The target was thiamine-phosphate pyrophosphorylase from Bacillaceae, possibly just one domain of it.

Target sequence: MTNILDALLIVREIYVNMPKRHEEVQRLIKTCELEIDDLQHVMEFASLSASKGFEIYRQMKDVRHRRRQLKNELEILEVIKRLQTVGKPSEKVLNQTMGDVRKILNNQENRCYSMRVRKDLQELVK

Starting binder sequence: SKEEAEELLELFRHALMIALIIISAYRRQNQPPDWVRRLARLVKRFYERFKEKEGKEVPEEKREEADRLYERVEREFKALEKKEEKKEKEEKKS

Predicted starting complex, target first:
């Protein structure tokens, strides 16, 4: 009897809370994008002291980092949502999903930004 | 009932595979979300309770398959917990 309750709680995490997190991540990304837009308008229109300018830079860095983390999680959630089938996923589907997860994680770990125009800044990103 | 125990084992084996995929996917994330942590703890609790009761009624070969799969899940979850403990200690030292 108690083992059945634990099984139901596991099902709830996968079929209720995982989709809720997926929607939350999408909303949080949109919020980050709006914050970035606000900070960009401050940079364009405000007269800033050096110390306030550095504060805005730090806030921009923080929100862009947070957005990157959310985007990385969204990539994972898009792949693992396959596990929410009505029936039991086959072992083939499970193995393919594990492989796709490994590929995504490898790409995220090895990400490298190439400058589009400001090639003089490339050394700063390494 | 043996039939019920074997059906529960198959459901649990399915849940273990899903848990392995999810926990592995989040292992390298900076802060896994709460639902992933809850899933890992629930799977551990389910496994421990299953072994105490229904697991005794299933064939040994099927129990051993579940044990091996759970060991993989446990390794991934322990790695996740270890990373969080290391990060917490570093924050306290700063």
């Amino acid at each position: 009897m108690t083992n059945i309750l634990d099984a139901l709680l596991i099902v709830r995490e996968i079929y209720v809370n995982m989709p809720k997190r997926h929607e939350e991540v999408q909303r949080l990304i949109k919020t980050c994008e709006l914050e970035i837009d606000d900070l960009q308008h401050v940079m364009e229109f405000a007269s800033l002291s050096a110390s306030k300018g550095f504060e805005i830079y730090r806030q921009m860095k923080d929100v862009r980092h947070r957005r990157r983390q959310l985007k990385n999680e969204l990539e994972i959630l898009e792949v693992i949502k396959r596990l929410q089938t009505v029936g039991k996923p086959s072992e083939k589907v499970l193995n393919q999903t594990m492989g796709d997860v490994r590929k995504i994680l490898n790409n995220q770990e090895n990400r490298c930004y190439s400058m589009r125009v400001r090639k003089d800044l490339q050394e700063l990103v390494k | 009932s043996k039939e019920e125990a074997e059906e529960l084992l198959e459901l649990f084996r399915h849940a273990l595979m899903i848990a392995l995929i999810i926990i592995s996917a989040y292992r390298r994330q900076n802060q896994p979300p709460d639902w992933v942590r809850r899933l890992a703890r629930l799977v551990k609790r389910f496994y421990e309770r299953f072994k105490e009761k229904e697991g005794k009624e299933v064939p040994e070969e099927k129990r051993e398959e579940a044990d091996r799969l759970y060991e993989r899940v446990e390794r991934e979850f322990k790695a996740l917990e270890k990373k969080e403990e290391k990060k917490e200690k570093e924050e306290k030292k700063s």

All structures and binding effects described here were predicted by computation rather than measured.

With methionine in place of Ile18 and threonine in place of Ser24, the first mutant was a better predicted binder and became the baseline. Met18 kept isoleucine's contacts with target Ile14 and Leu83 and also reached Pro89. Thr24 settled against target Met98, which serine had only grazed. Either change may have helped by covering more nonpolar surface.

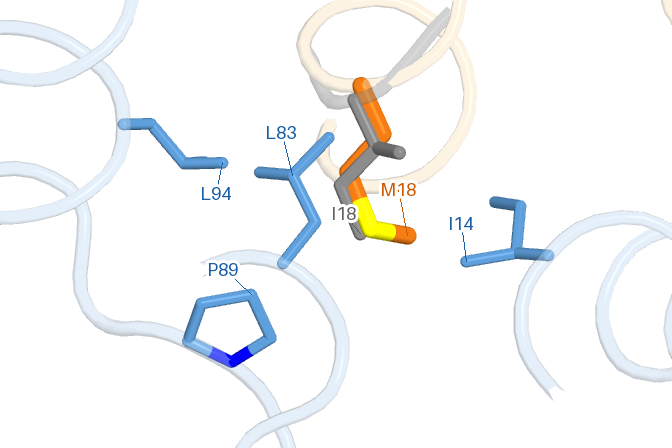
Methionine in place of Ile18 near target Ile14, Leu83 and Pro89, with the old side chain gray, the new one orange and target residues blue. Dashes in these pictures mark polar contacts in a single prediction; the text goes by what most predictions agree on, which may be fewer bonds.

Alanine in place of Met18 was predicted to impair binding, so methionine stayed. Alanine still touched target Leu83 but fell short of Ile14 and Pro89, suggesting that this hydrophobic patch needed a longer side chain.

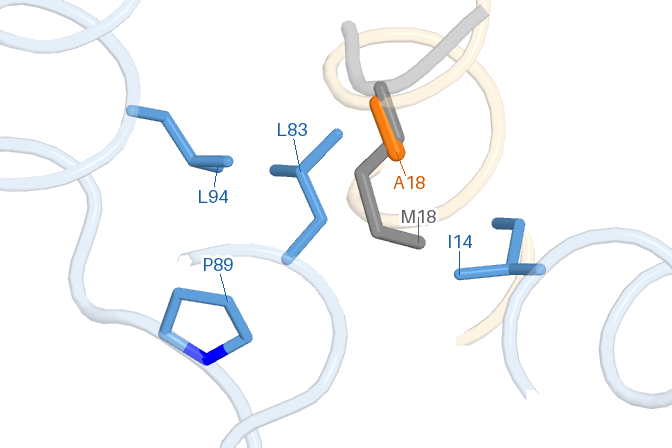
Alanine in place of Met18, with target Ile14, Leu83 and Pro89.

A mutant with methionine in place of Arg13 and tyrosine in place of Arg49 was expected to be a much weaker binder and was dropped. Salt bridges from Arg13 to target Glu91 and from Arg49 to target Asp6 both disappeared. Met13 found no lasting partner, while Tyr49 lay against target Asn3. Lost charge pairing or the bulky ring could have been responsible.

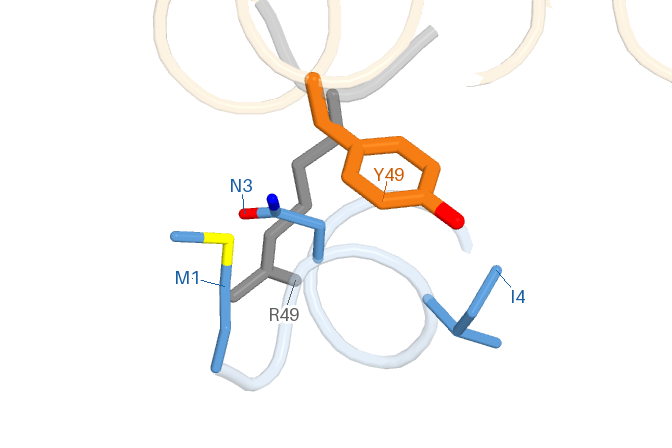
Tyrosine in place of Arg49 near target Met1, Asn3 and Ile4, with the old binder laid onto the new pose.

Methionine in place of Ile22, together with asparagine in place of Arg49, gave a far poorer predicted binder, and neither was kept. Binder residue 22 still touched target Ile14 but traded Leu83 for the target's Met18. Asn49 only brushed the target and lacked the salt bridge to Asp6. The two effects could not be separated.

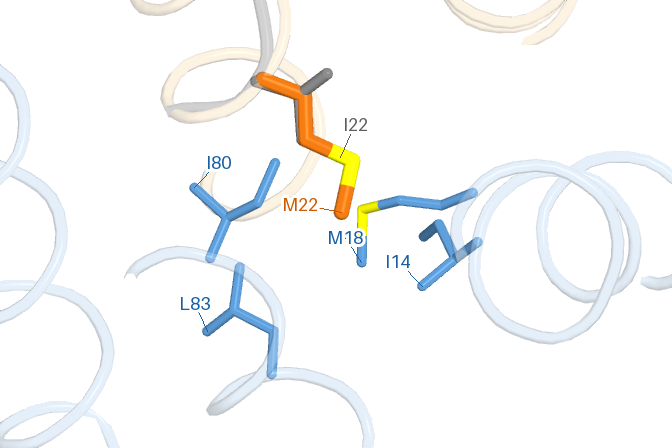
Methionine in place of Ile22, with target Ile14, Met18, Ile80 and Leu83.

Histidine in place of Leu42 was predicted to improve binding and entered the baseline. Like leucine, it packed against target Leu9 and Ile10, but it also reached Glu13, as did binder Leu39. A polar ring may have suited this border between hydrophobic and charged surface.

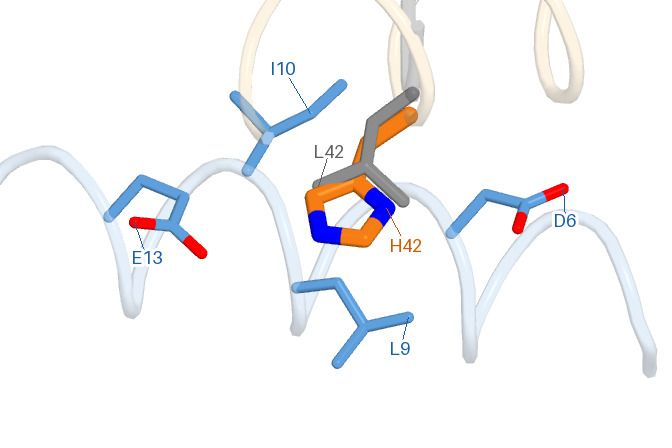
Histidine in place of Leu42, with target Leu9, Ile10 and Glu13.

The next mutant had leucine in place of Ala15, phenylalanine in place of Trp35 and serine in place of Arg49. It was predicted to bind better, and all three changes were carried forward. Leu15 extended alanine's contact with target Ile10 to Ala7. Phe35 held on to target Met18 and Arg21 but gave up Glu13 and Ile80, and binder His42 also left Glu13. Ser49 hardly met the target. No single change could be credited, but the salt bridge to Asp6 was evidently dispensable here.

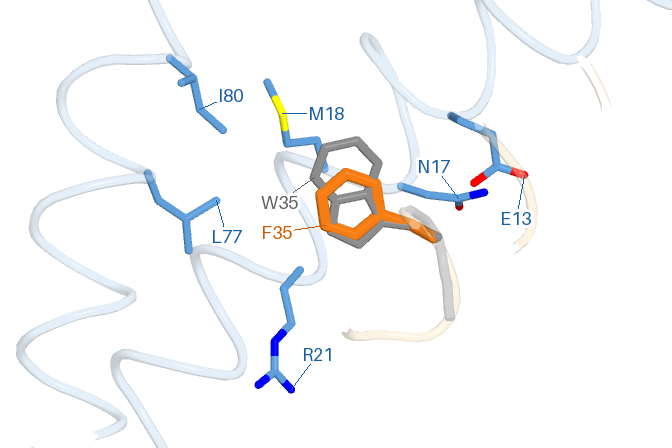
Phenylalanine in place of Trp35, with target Glu13, Met18, Arg21 and Ile80.

Tyrosine in place of Arg38, tryptophan in place of Val43 and tyrosine in place of Ser49 made a much poorer predicted binder, leaving the baseline as it was. Tyr38 touched target Glu13 without arginine's salt bridge. Trp43, like valine, met only target Ile10, and Tyr49 again rested on Asn3. Binder Phe46 lost contact with target Asp6. Crowding along the binder's second helix, or the missing charge, may have been the cost.

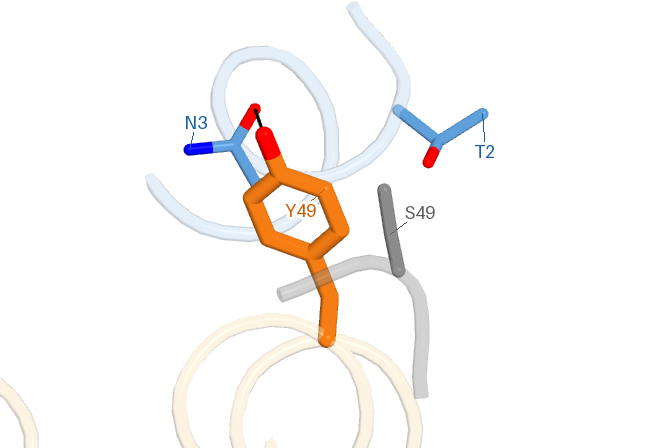
Tyrosine in place of Ser49, with target Thr2 and Asn3.

Predicted binding was essentially unchanged with lysine in place of Arg28 and glutamine in place of Lys62, and the baseline stood. In the binder's loop, arginine had packed against target Leu105 and Glu109. Lysine kept the Leu105 contact and formed a salt bridge with Glu109, with no evident benefit. Residue 62 had no persistent target contact in either form.

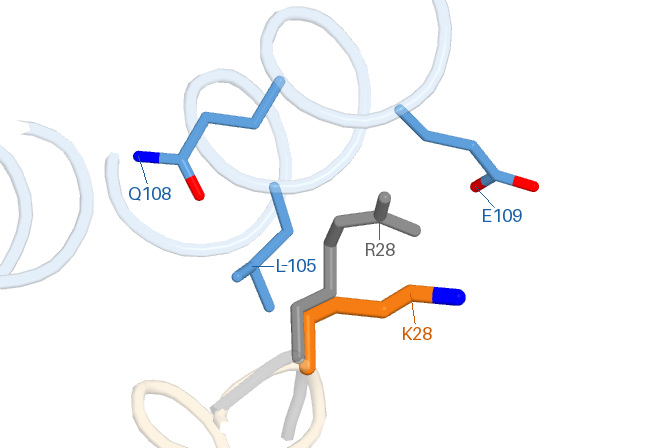
Lysine in place of Arg28, with target Leu105, Gln108 and Glu109.

Serine in place of Asn30 made little difference to predicted binding and was not adopted. This loop asparagine had only skimmed target Gln69, so little was probably lost when serine fell out of reach.

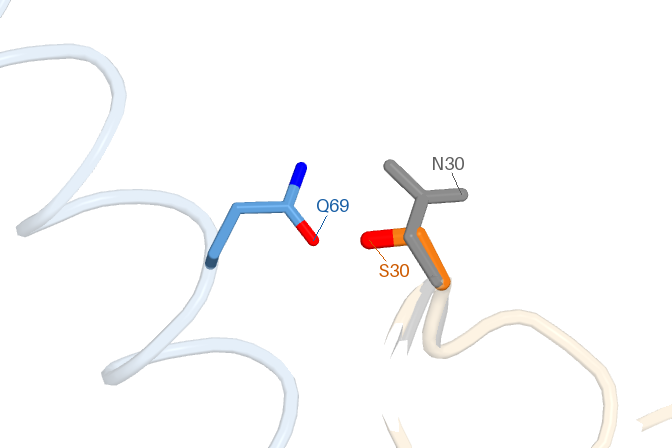
Serine in place of Asn30, with target Gln69.

A mutant carrying tyrosine in place of Phe35 and leucine in place of His42 was predicted to bind about as well as the baseline, which was retained. Tyr35 met target Met18 and Arg21 just as phenylalanine had. Leu42 touched target Leu9 and Ile10, where histidine had by then touched only Leu9. Histidine's earlier advantage may have depended on its neighbors, or the tyrosine may have offset its loss.

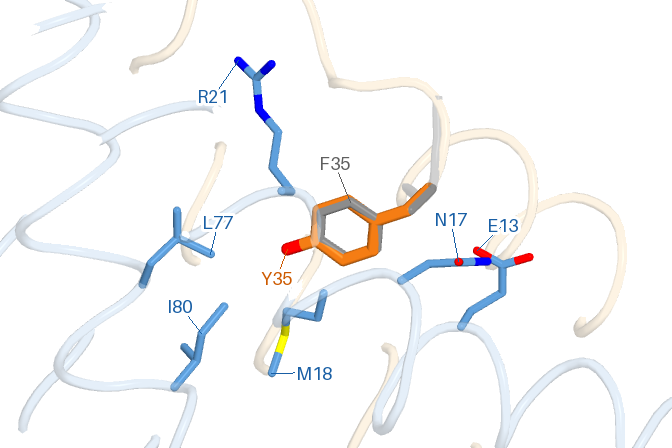
Tyrosine in place of Phe35, with target Met18 and Arg21.

Valine in place of Ala25, combined with lysine in place of Arg28, was predicted to impair binding severely and was discarded. Valine touched the same target residues as alanine, Ile76 and Val101, but binder Ile22 lost target Ile80. Lys28 paired with target Glu109 while leaving Leu105. Because that lysine had been tolerated earlier, valine was the likelier cause, its branched side chain perhaps too large for a tight spot.

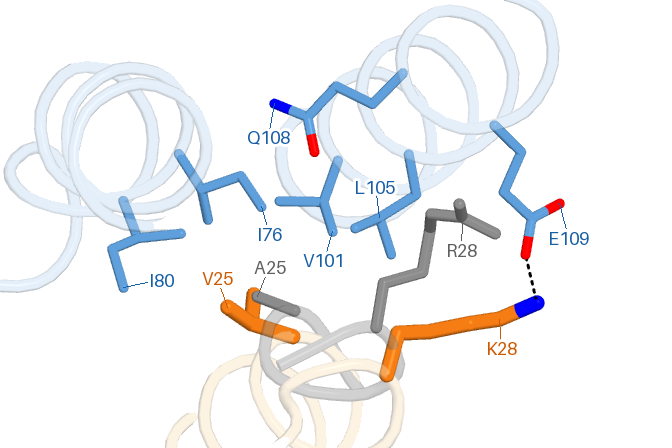
Valine in place of Ala25 and lysine in place of Arg28, with target Ile76, Val101, Leu105 and Glu109.

With proline in place of Ala25, alanine in place of Phe35 and proline in place of Glu54, the mutant was expected to be a far weaker binder and was set aside. Pro25 added target Leu105 to alanine's contacts, but binder Ile22 lost target Leu83 and Thr24 lost target Met98. Ala35 touched target Asn17 instead of Met18 and Arg21. Residue 54 had no stable partner before or after. Both prolines fell in helices and may have distorted them, though losing the aromatic ring could also have mattered.

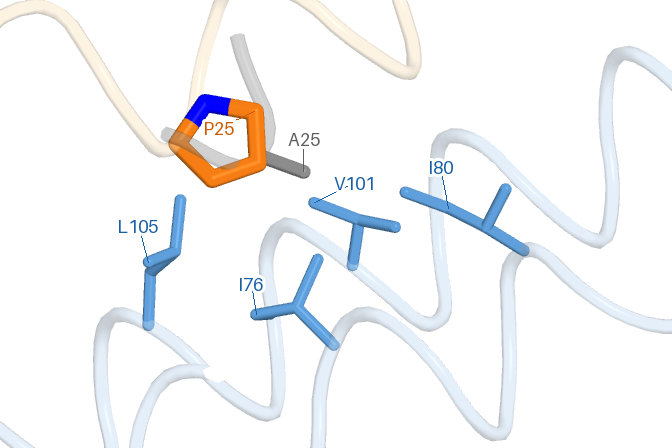
Proline in place of Ala25, with target Ile76, Val101 and Leu105.

Serine in place of Thr24, leucine in place of Tyr26 and leucine in place of Pro33 were together predicted to impair binding, and none was retained. Ser24 lost the packing on target Met98, and Leu33 lost proline's contact with target Arg21. Leu26 exchanged tyrosine's hydrogen bond and packing with target Glu73 for contacts with Ile76, Leu77 and Ile80. Those gains, and new hydrogen bonds from binder Gln29 to target Gln108 and the Glu73 backbone, apparently did not compensate.

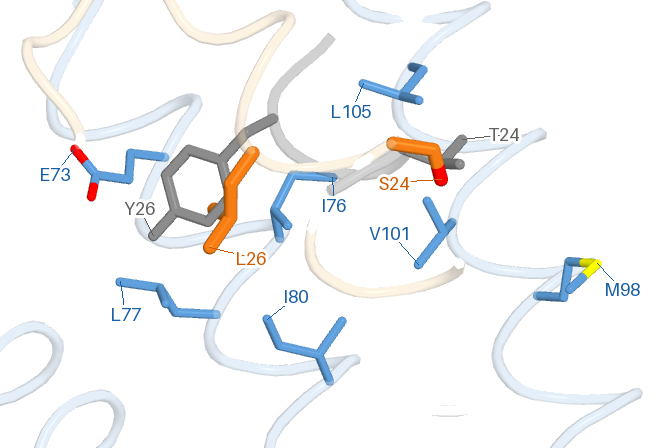
Leucine in place of Tyr26 and serine in place of Thr24, with target Glu73, Ile76, Leu77, Ile80 and Met98.

Glutamate in place of Lys78 left predicted binding much the same, and the baseline was kept. Neither side chain on the binder's third helix engaged the target consistently, which probably explained why reversing the charge mattered so little.

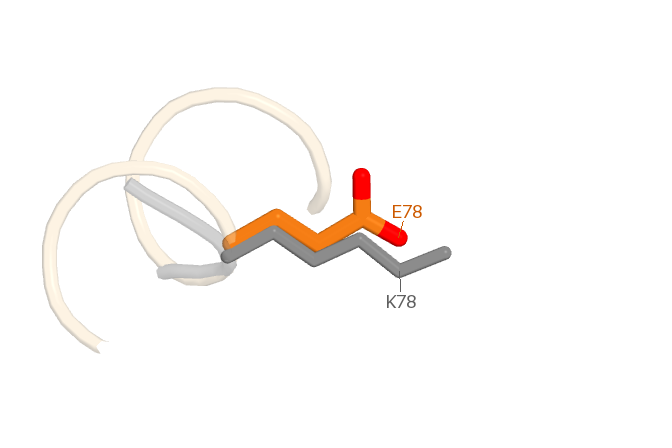
Glutamate in place of Lys78, with no target residue near enough to be drawn.

Aspartate in place of Arg28 with tyrosine in place of His42 gave a comparable predicted binder that did not replace the baseline. Asp28 gave up arginine's packing and put a negative charge near target Glu109, while Tyr42 spread from target Leu9 onto Ile10 and Glu13. A loss and a gain may have cancelled, or both positions may simply have been tolerant.

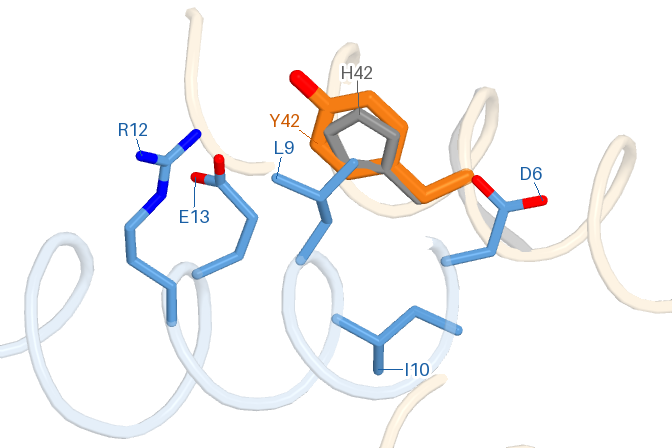
Tyrosine in place of His42, with target Leu9, Ile10 and Glu13.

Leucine in place of His14 was predicted to bind no better or worse and was not taken up. It kept histidine's contact with Lys88 in the target's loop and added Pro89, but the extra packing brought no discernible gain.

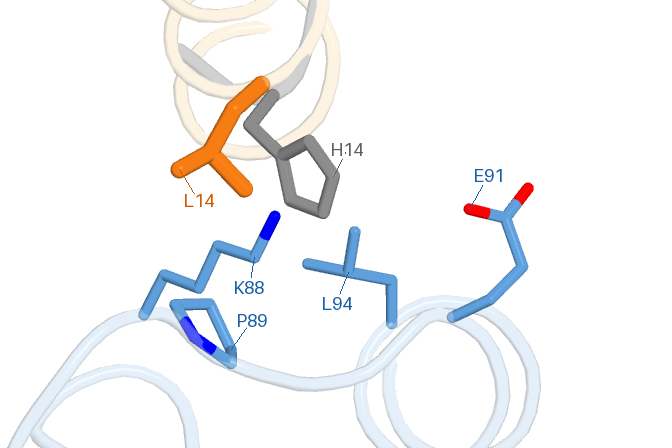
Leucine in place of His14, with target Lys88 and Pro89.

The best design overall carried Leu15, Met18, Thr24, Phe35, His42 and Ser49. It was a far better predicted binder than the starting design, and its interface was modelled with confidence.

Final binder sequence: SKEEAEELLELFRHLLMMALIIITAYRRQNQPPDFVRRLARHVKRFYESFKEKEGKEVPEEKREEADRLYERVEREFKALEKKEEKKEKEEKKS

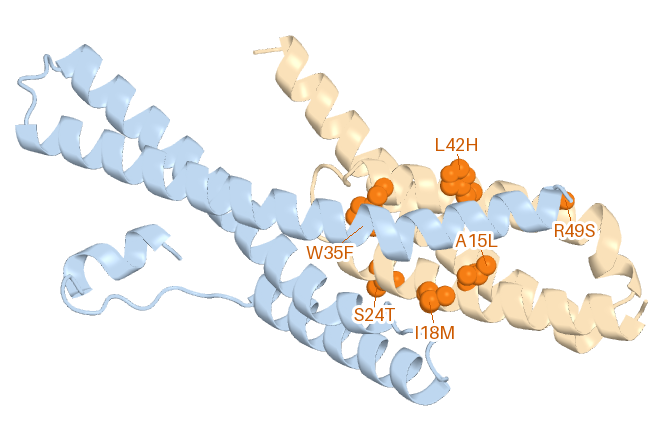
The whole final complex, with the target pale blue, the binder pale orange and side chains that differ from the start as orange spheres.

The predictions favored a hydrophobic face on the binder's first helix. Met17, Met18, Leu20, Ile21 and Ile22 covered target Ile14, Ile80, Leu83, Pro89, Leu94 and Met98, with a long side chain preferred at 18. Position 25 appeared to need a small residue against target Ile76 and Val101. Leu15 and Thr24 added packing, though each arrived with other changes. On the second helix, the favored design had an aromatic ring at 35 against target Met18 and Arg21, and Leu39, Val43 and Phe46 along target Ala7 and Ile10. Histidine suited position 42, without being clearly superior in later mutants.

Around this core, the predictions supported keeping binder Arg13, Arg38 and Tyr26 paired with target Glu91, Glu13 and Glu73, respectively, although none was tested alone. Binder positions 14, 28, 30, 62 and 78 tolerated the changes tried. The changes to avoid were alanine at 18 and, less certainly because they came in combinations, valine or proline at 25, methionine at 22, tryptophan at 43 and tyrosine at 49.